A Minibinder Against the Aspartate Carbamoyltransferase Regulatory Chain of Methanopyrus

The surface that the binder covers consists of an exposed beta strand, a neighboring helix and the loops around them, with a largely nonpolar center and charged residues at the margins. It belongs to the regulatory chain of aspartate carbamoyltransferase from Methanopyrus. Every effect described here rests on how a predicted structure of the interface is rated, so structures and outcomes alike are computed, not measured.

The target sequence is MIVALKVKRIEMGTVLDHLPPGTAPQIMRILDIDPTETTLLVAINVESSKMGRKDILKIEGKILSEEEANKVALVAPNATVNIVRDYSVAEKFQVKPPERVEGFLRCPNPNCITNDEREPVDTVFVRESKKPLEYRCRYCERTVREDQIRELIRPS

The 72-residue starting binder is RKMTEEEEDEFEMREIFRLALRVISQLFFSLKDWIVIIEMQKDDNGRYYAIIEMTNMDDPDDVKEIIVRLDQ

Co-folded model of the target and the binder:
């Protein structure tokens, strides 16, 4: 009897590499994943020649669009996206922070119209800077920095 | 408006997935060099549950399994 332990190759999916350690769970919430049609694999806090330590997220059964992948940049601005088709990496690219973010982030200004419980307007943030990564609320002009963004992502 | 059976199933599935992600988030705080696999399943009664399988990369015999269910 031969027992072979082999990691099953996937026919189709997305691998997110170079994620800061601890960010994979939030990234899974950001993405609109159907958990009945996908299998998720996370390598937690593993060695990285590029970053020292990283998370890796493998999404079997879903090919991320560039737009979906760029939402990842809000949490993991240096992430690498690998698109897998036919059991091999078909495409590889870096995420890019979106220029405009609608409805995804909460505005930290309690006086912003987007925080009015009576008639909430969806937030709109526009990228003010790439390095350092900064966004500005379209309504109240409050700026948010990269280190604040994770806490402002709306729960889904 | 009454939720349909399909809407109730999707709500249950999404809640279990959210709970599974919360469990993993708490574990991420203290874990290093682990592989975690998350799968959604249905039992014989049609109820969703999640399996979180965790394997230590430094000790393949160190395997843990967490089952996430909604308490009824």
């Amino acid at each position: 009897m031969i027992v072979a332990l082999k990691v099953k190759r996937i026919e189709m999916g997305t691998v997110l590499d170079h994620l800061p350690p601890g960010t994979a769970p939030q990234i899974m919430r950001i993405l609109d994943i159907d958990p009945t049609e996908t299998t998720l694999l996370v390598a937690i806090n593993v060695e990285s020649s590029k970053m020292g330590r990283k998370d890796i997220l493998k999404i079997e059964g879903k090919i991320l669009s560039e737009e979906e992948a760029n939402k990842v940049a809000l949490v993991a601005p240096n992430a690498t996206v690998n698109i897998v088709r036919d059991y091999s990496v078909a495409e590889k690219f870096q995420v890019k922070p979106p220029e405009r973010v609608e409805g995804f982030l909460r505005c930290p200004n309690p006086n912003c119209i987007t925080n009015d419980e009576r008639e909430p307007v969806d937030t709109v943030f526009v990228r003010e800077s790439k390095k350092p990564l900064e966004y500005r609320c379209r309504y109240c002009e409050r700026t948010v920095r990269e280190d604040q963004i994770r806490e402002l992502i709306r729960p889904s | 408006r009454k939720m349909t059976e399909e809407e109730e199933d999707e709500f249950e599935m999404r809640e279990i997935f959210r709970l599974a992600l919360r469990v993993i988030s708490q574990l991420f705080f203290s874990l290093k060099d682990w592989i975690v696999i998350i799968e959604m399943q249905k039992d014989d009664n049609g109820r969703y549950y999640a399996i979180i399988e965790m394997t230590n990369m430094d000790d393949p015999d160190d395997v843990k399994e967490i089952i996430v269910r909604l308490d009824q």

The binder's first strand pairs with the target strand from Leu40 to Asn45, while its first helix lies across target Pro25, Met28 and Pro35. All mutations are in the binder. Each round is compared with the reference, the best design so far, which is initially the starting sequence.

Round 1, Arg14Asn+Ile35Ser, is computed to be strongly unfavorable. In the reference, Arg14 forms a salt bridge with target Asp32 and a hydrogen bond to the backbone of target Ile33, while Ile35 rests on target Leu41 and Ala43. The variant has no reliable pose. Both replacements are shorter and uncharged but polar, so lost reach and lost nonpolar surface may each contribute.

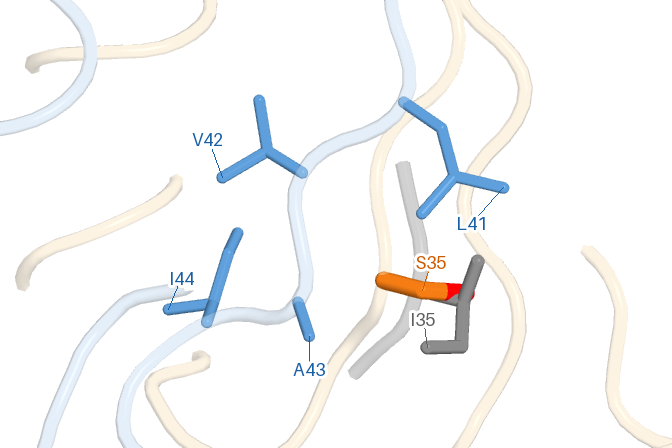
Ile35Ser overlaid on the reference pose near target Leu41 and Ala43, with the old side chain gray, the new one orange and target residues blue. In every panel, a dashed line is a polar contact in that particular model; the discussion ignores those that don't recur across predictions.

In round 2, Ile38Arg+Tyr48Phe is expected to hurt greatly. Ile38 lies against target Met28 and Leu40, and Tyr48, on the second strand, touches target Thr36. The model cannot place this variant with confidence. A charge in a nonpolar site seems a likelier cause than the missing hydroxyl, although the two are not separated.

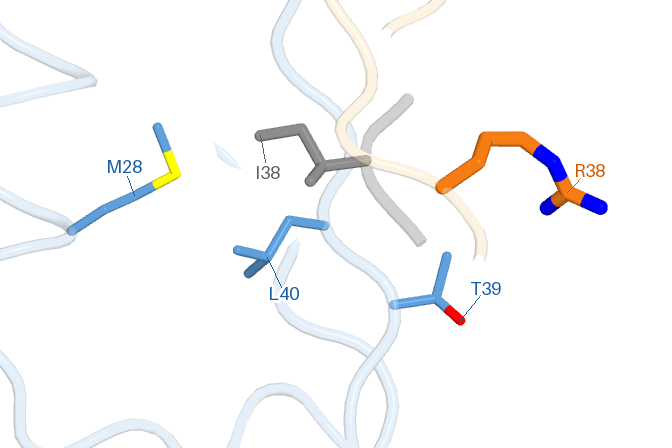
Ile38Arg overlaid on the reference pose near target Met28 and Leu40.

For Val36Tyr+Met40Trp, in round 3, the predicted effect is strongly negative. Val36 shares a backbone hydrogen bond with target Val42 and touches target Ile44, while Met40 meets target Pro35. No dependable complex emerges, perhaps because two large rings crowd the paired strands.

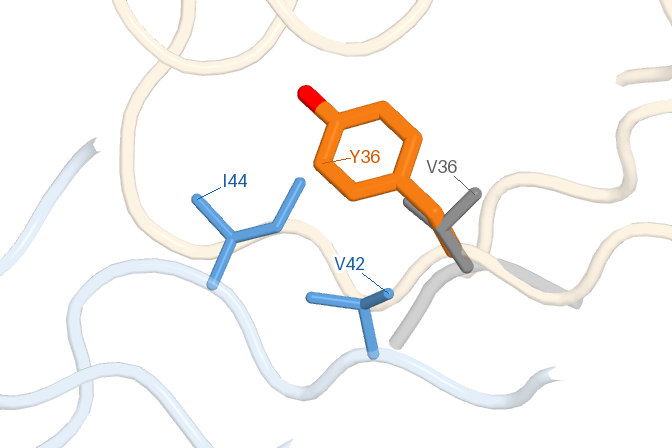
Val36Tyr overlaid on the reference pose near target Val42 and Ile44.

Round 4 brings Phe28Trp+Val36Ile, which is computed to be unfavorable. From the helix, Phe28 contacts target Gly22, Ala24, Pro25, Val42, Ile44 and Asp55. Tryptophan reaches only target Pro21, Gly22 and Ile44, suggesting that the larger ring fits less well. Ile36 keeps the valine's contacts, but Arg14 loses its hydrogen bond and Ile38 its packing on target Leu40.

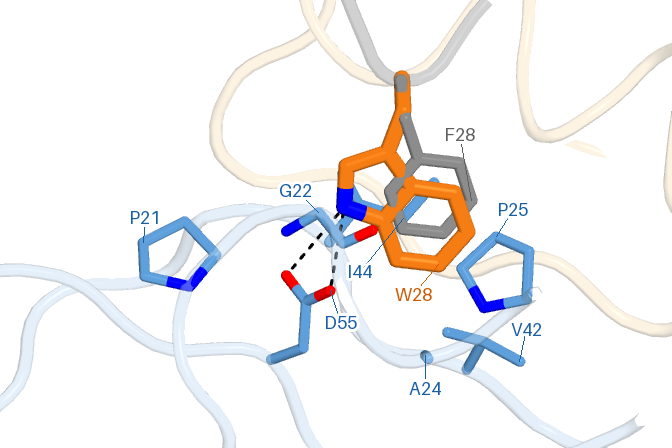
Phe28Trp among target Pro21, Gly22, Pro25, Val42 and Ile44.

Phe17Pro+Ile35Asn, in round 5, is expected to hurt severely. Phe17 normally covers target Pro35 and Leu40, and the variant's placement is uncertain. Proline removes that ring and tends to disrupt a helix, while asparagine puts a polar group against target Leu41. Either could be responsible.

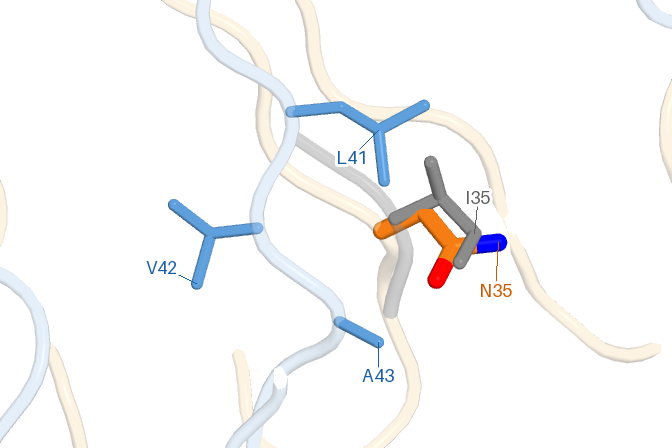
Ile35Asn overlaid on the reference pose near target Leu41 and Ala43.

In round 6, Leu21Met+Ile38Met has a negative predicted effect. Position 21, in the helix, keeps target Met28 but trades target Arg29 for Leu40. Met38 stays on target Leu40 and lets go of target Met28. Elsewhere, the Arg14 salt bridge and the packing of binder Lys32 on target Arg53 disappear. The flexible methionines may seat the binder slightly differently.

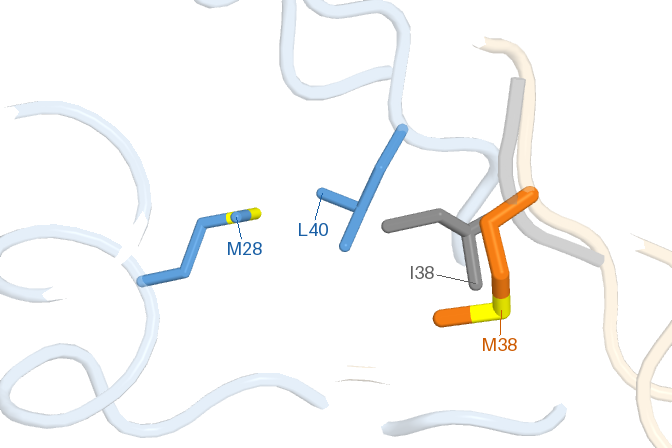
Ile38Met beside target Met28 and Leu40.

Round 7, Phe28Lys+Ile38Glu, is computed to be highly unfavorable. Both original side chains sit on mostly nonpolar surface, around target Ile44 and Leu40 respectively, and no credible pose remains. Removing two charges from water to fill these sites would probably be costly.

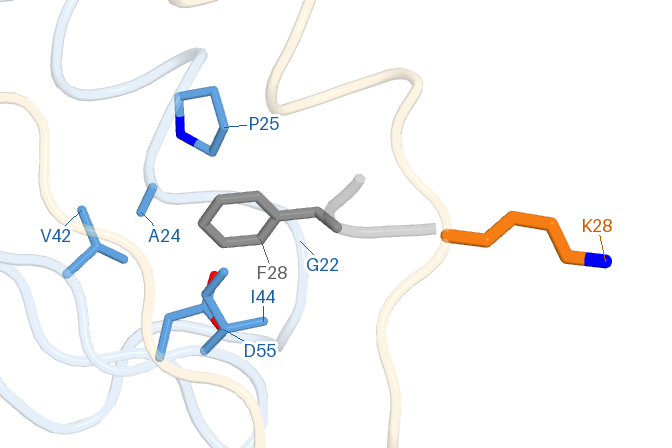
Phe28Lys overlaid on the reference pose near target Pro25, Ile44 and Asp55.

The predicted effect of Leu21Phe+Ile37Thr, in round 8, is large and negative. Phe21 keeps target Met28 and Arg29 and adds target Leu40, and Thr37 still touches target Leu41. However, binder Met13 leaves target Pro35, Ile38 leaves target Met28, and Arg14 loses its hydrogen bond. The ring may displace its neighbors, so a local gain in contact need not improve the whole interface.

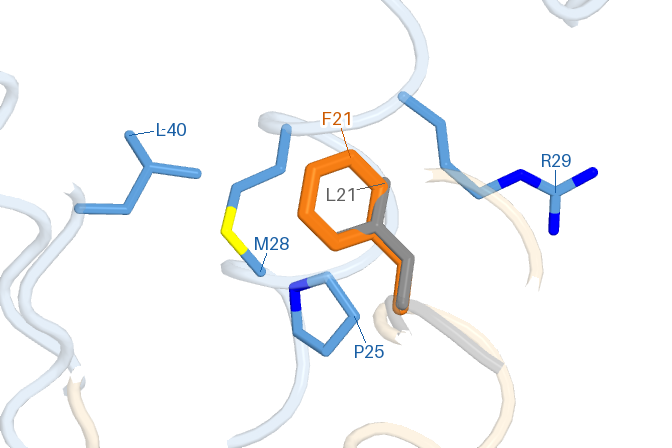
Leu21Phe beside target Met28, Arg29 and Leu40.

Round 9 tests Phe28Lys+Met40Phe, which is expected to hurt substantially. The helix again loses the ring that covers target Val42 and Ile44, a rigid ring replaces the methionine on target Pro35, and the complex is poorly defined. The recurrence of Lys28 casts suspicion on it without clearing Phe40.

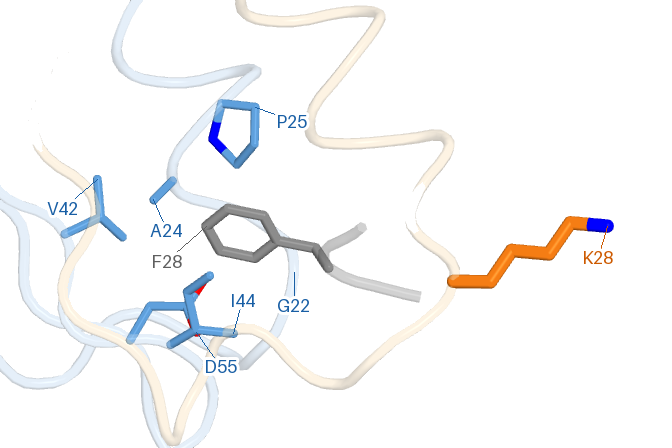
Phe28Lys overlaid on the reference pose near target Gly22, Val42 and Ile44.

With Phe28Lys+Leu31Asn, in round 10, the predicted effect is sharply negative. Leu31, in the loop after the helix, packs on target Ile44 and makes a backbone hydrogen bond to target Asn45. The model finds no settled arrangement, plausibly because two nonpolar partners of target Ile44 turn polar together.

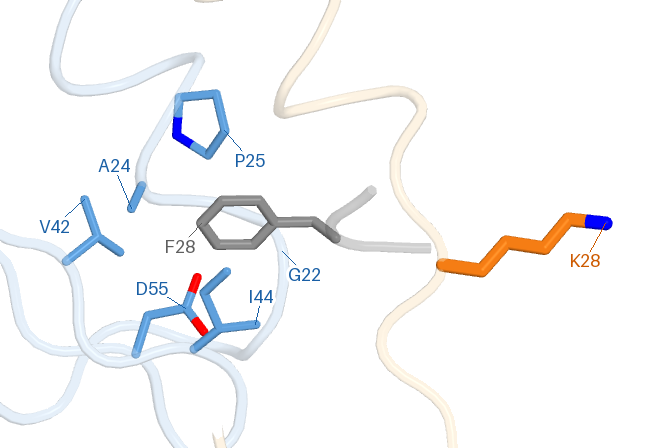
Phe28Lys overlaid on the reference pose near target Ala24, Pro25 and Ile44.

Val36Thr+Met40Ile, in round 11, is computed to be very unfavorable. The contacts of these positions with target Val42, Ile44 and Pro35 give way to an uncertain pose. Threonine has valine's shape but adds a hydroxyl, and isoleucine is shorter than methionine. The earlier contacts do not fully explain so large a response to such modest changes.

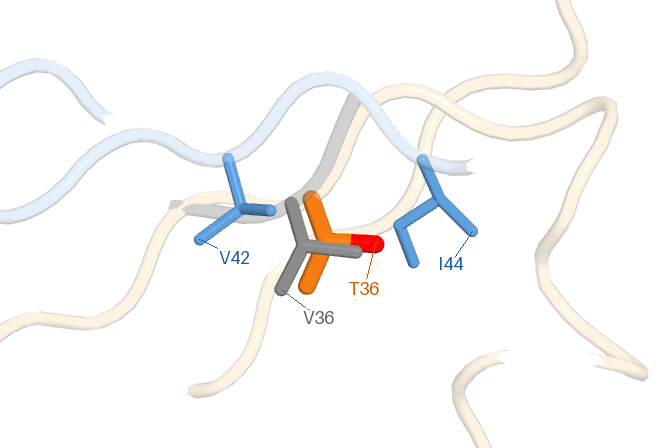
Val36Thr overlaid on the reference pose near target Val42 and Ile44.

In round 12, Phe28Asp+Asp33Met is expected to hurt badly. Binder Asp33 starts the strand, pairing its backbone with target Ile44 and Asn45 and forming a salt bridge with target Arg53. The variant cannot be positioned reliably. Methionine cannot form that bridge, and Asp28 would bring a negative charge to a nonpolar patch near target Asp55.

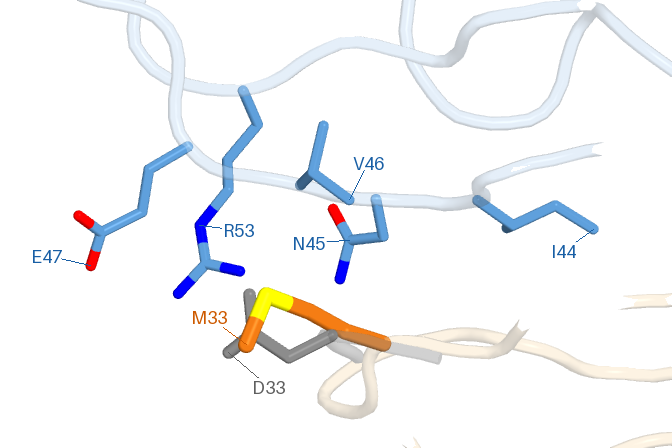
Asp33Met beside target Ile44, Asn45 and Arg53.

Round 13, Ile38Leu+Glu39Lys, is computed to be favorable. Leu38 retains both the backbone hydrogen bond and the packing with target Leu40, although it no longer touches target Met28. Lys39 lies against target Thr39, which the glutamate only grazed. The gain could come from leucine's shape or lysine's longer hydrocarbon stem. Both mutations enter the reference.

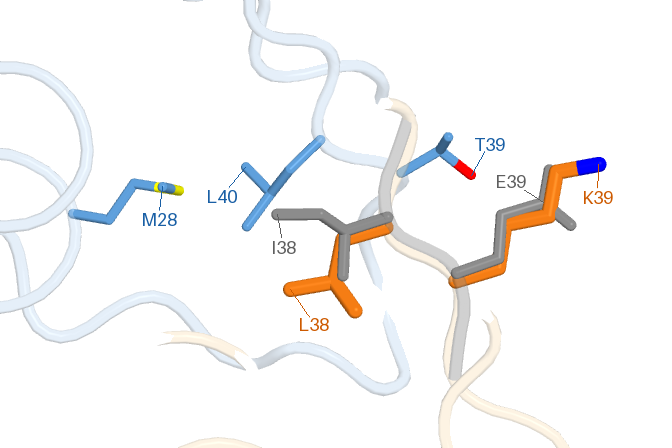
Ile38Leu+Glu39Lys beside target Met28, Thr39 and Leu40.

For Leu21Met+Leu31Arg, in round 14, the predicted effect is strongly negative. The leucines cover target Met28 and Arg29 at one site and target Ile44 at the other, and without them the pose is doubtful. Arginine seems poorly suited to the latter, though Met21 also appeared in an earlier unfavorable pair.

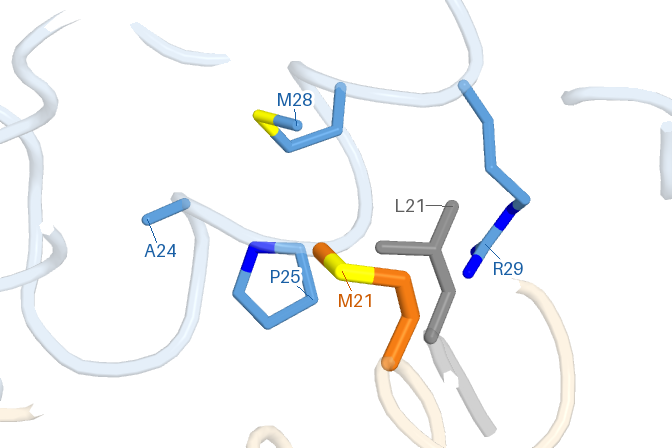
Leu21Met near target Pro25, Met28 and Arg29.

Leu38Met+Met57Val, in round 15, is expected to hurt considerably. In the reference, Leu38 sits on target Leu40, and Met57 extends from a loop to target Val3 and Val46. No trustworthy placement results. Valine may be too short to span that gap, and methionine may fit position 38 less well than a branched side chain.

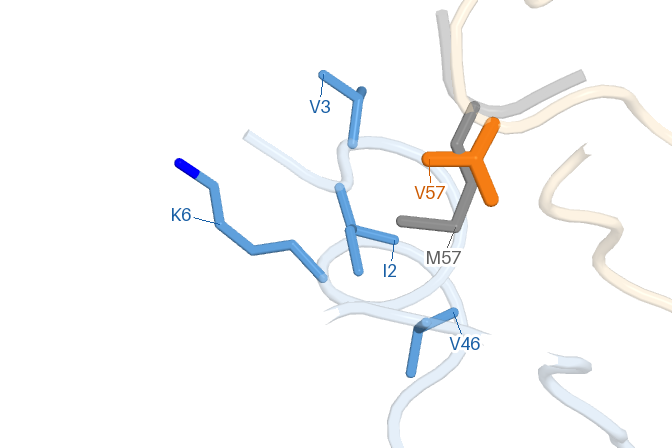
Met57Val near target Val3 and Val46.

Round 16, Ile24Gly+Leu31Phe, is computed to be strongly unfavorable. Ile24 only brushes target Pro25, while Leu31 packs on target Ile44, and the variant has no well-defined pose. Glycine may destabilize the helix, or phenylalanine may be the wrong shape for the loop site.

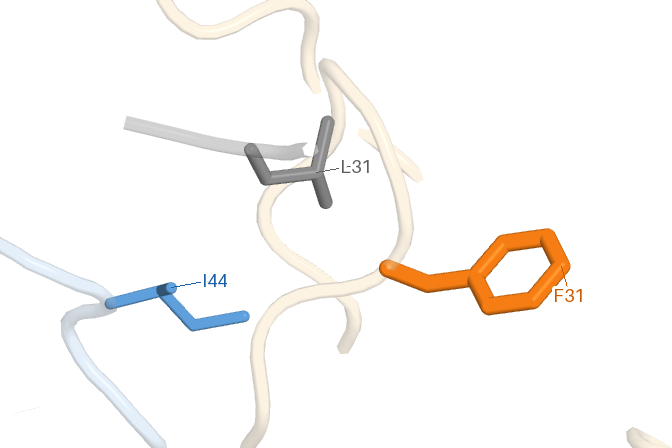
Leu31Phe overlaid on the reference pose near target Ile44.

In round 17, Arg14Trp+Phe28Asp has a large negative predicted effect. It removes the arginine that engages target Asp32 and Ile33 and the ring that now lies on target Gly22 and Ile44. The binder's position becomes uncertain, as might follow from losing a hold at each end of the helix.

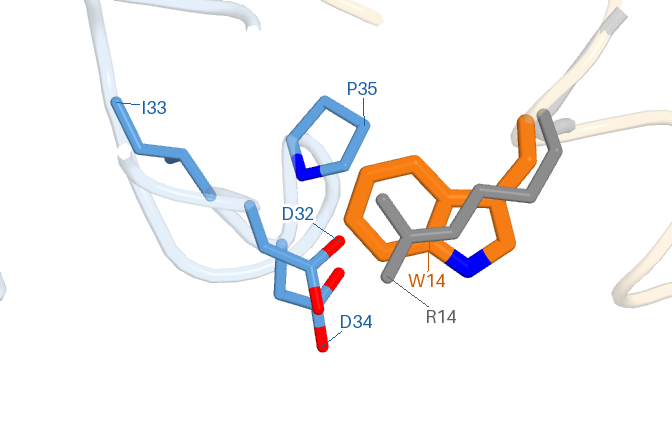
Arg14Trp overlaid on the reference pose near target Asp32, Ile33 and Pro35.

Round 18 introduces Phe17Tyr+Ile37Glu, which is expected to help. Tyr17 keeps the packing on target Pro35 and Leu40 and adds a hydrogen bond to the backbone of target Met28. Position 37 shifts from target Leu41 to Thr39. Binder Phe28 gains target Pro21 and Asn45, and Met40 gains target Thr36, while Ile35 loses target Ala43. The new hydrogen bond is an appealing explanation, but it is not tested alone. Both mutations are carried forward.

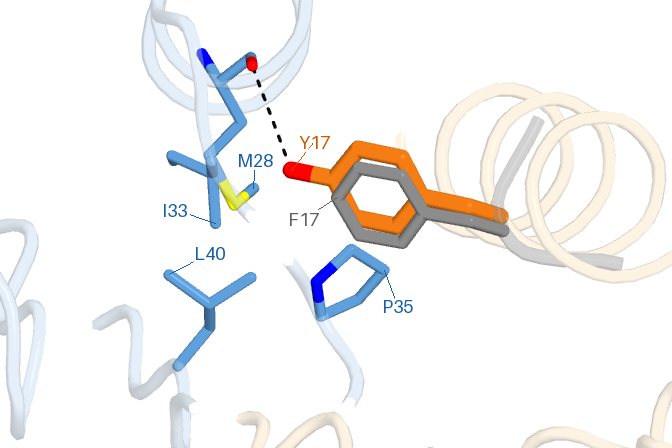
Phe17Tyr beside target Met28, Pro35 and Leu40.

Arg14Lys+Lys32Pro, in round 19, is computed to be highly unfavorable. Arg14 hydrogen-bonds to the backbone of target Ile33, whereas lysine holds no stable contact, suggesting that positive charge alone is insufficient. Pro32 keeps target Asn45 but loses target Arg53. Relieving that like-charge pairing does not rescue the variant, and proline may also strain the loop.

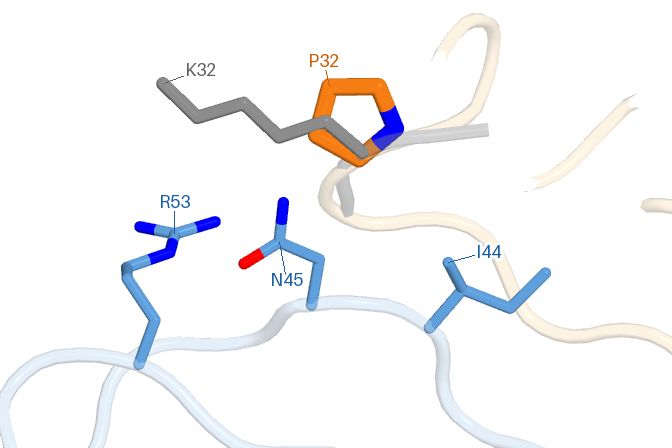
Lys32Pro beside target Asn45 and Arg53.

The best design overall is that of round 18, carrying Phe17Tyr+Ile37Glu+Ile38Leu+Glu39Lys. Its interface is modelled with confidence, and its predicted advantage over the start is large.

Its sequence is RKMTEEEEDEFEMREIYRLALRVISQLFFSLKDWIVELKMQKDDNGRYYAIIEMTNMDDPDDVKEIIVRLDQ

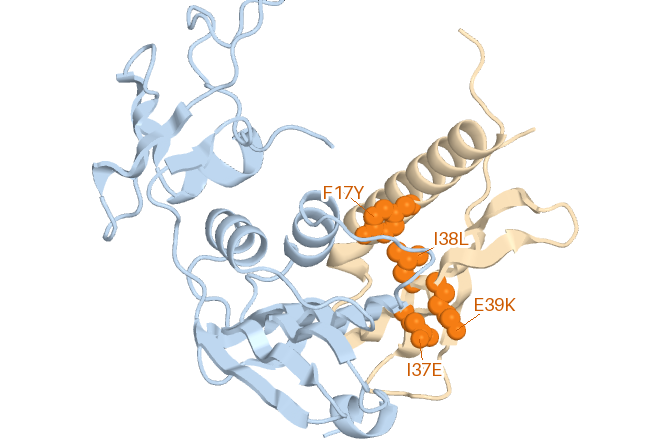
The whole final complex, with the target pale blue, the binder pale orange and side chains that differ from the start as orange spheres.

Because mutations always come in pairs, preferences at single positions remain inferences. The predictions favor a binder strand, from position 33 to 38, whose backbone pairs with target Leu40, Val42, Ile44 and Asn45. They favor nonpolar side chains around it: Phe28, Leu31 and Val36 on target Ile44, Ile35 on target Leu41, Leu38 on target Leu40, and Leu21 on target Met28. Binder Met13, Met40 and Tyr48 cover the target's Pro35 and Thr36 loop, and Met57 reaches target Val46. Polar groups appear most useful where they have a partner, as with Tyr17 and Arg14 bonding to the target backbone and Asp33 facing target Arg53, while positions 37 and 39 accept charged residues. The predictions argue against charged or polar residues at positions 28, 31, 35, 36 and 38, larger rings at 21, 28, 31, 36 and 40, proline or glycine in the helix, and replacing Arg14.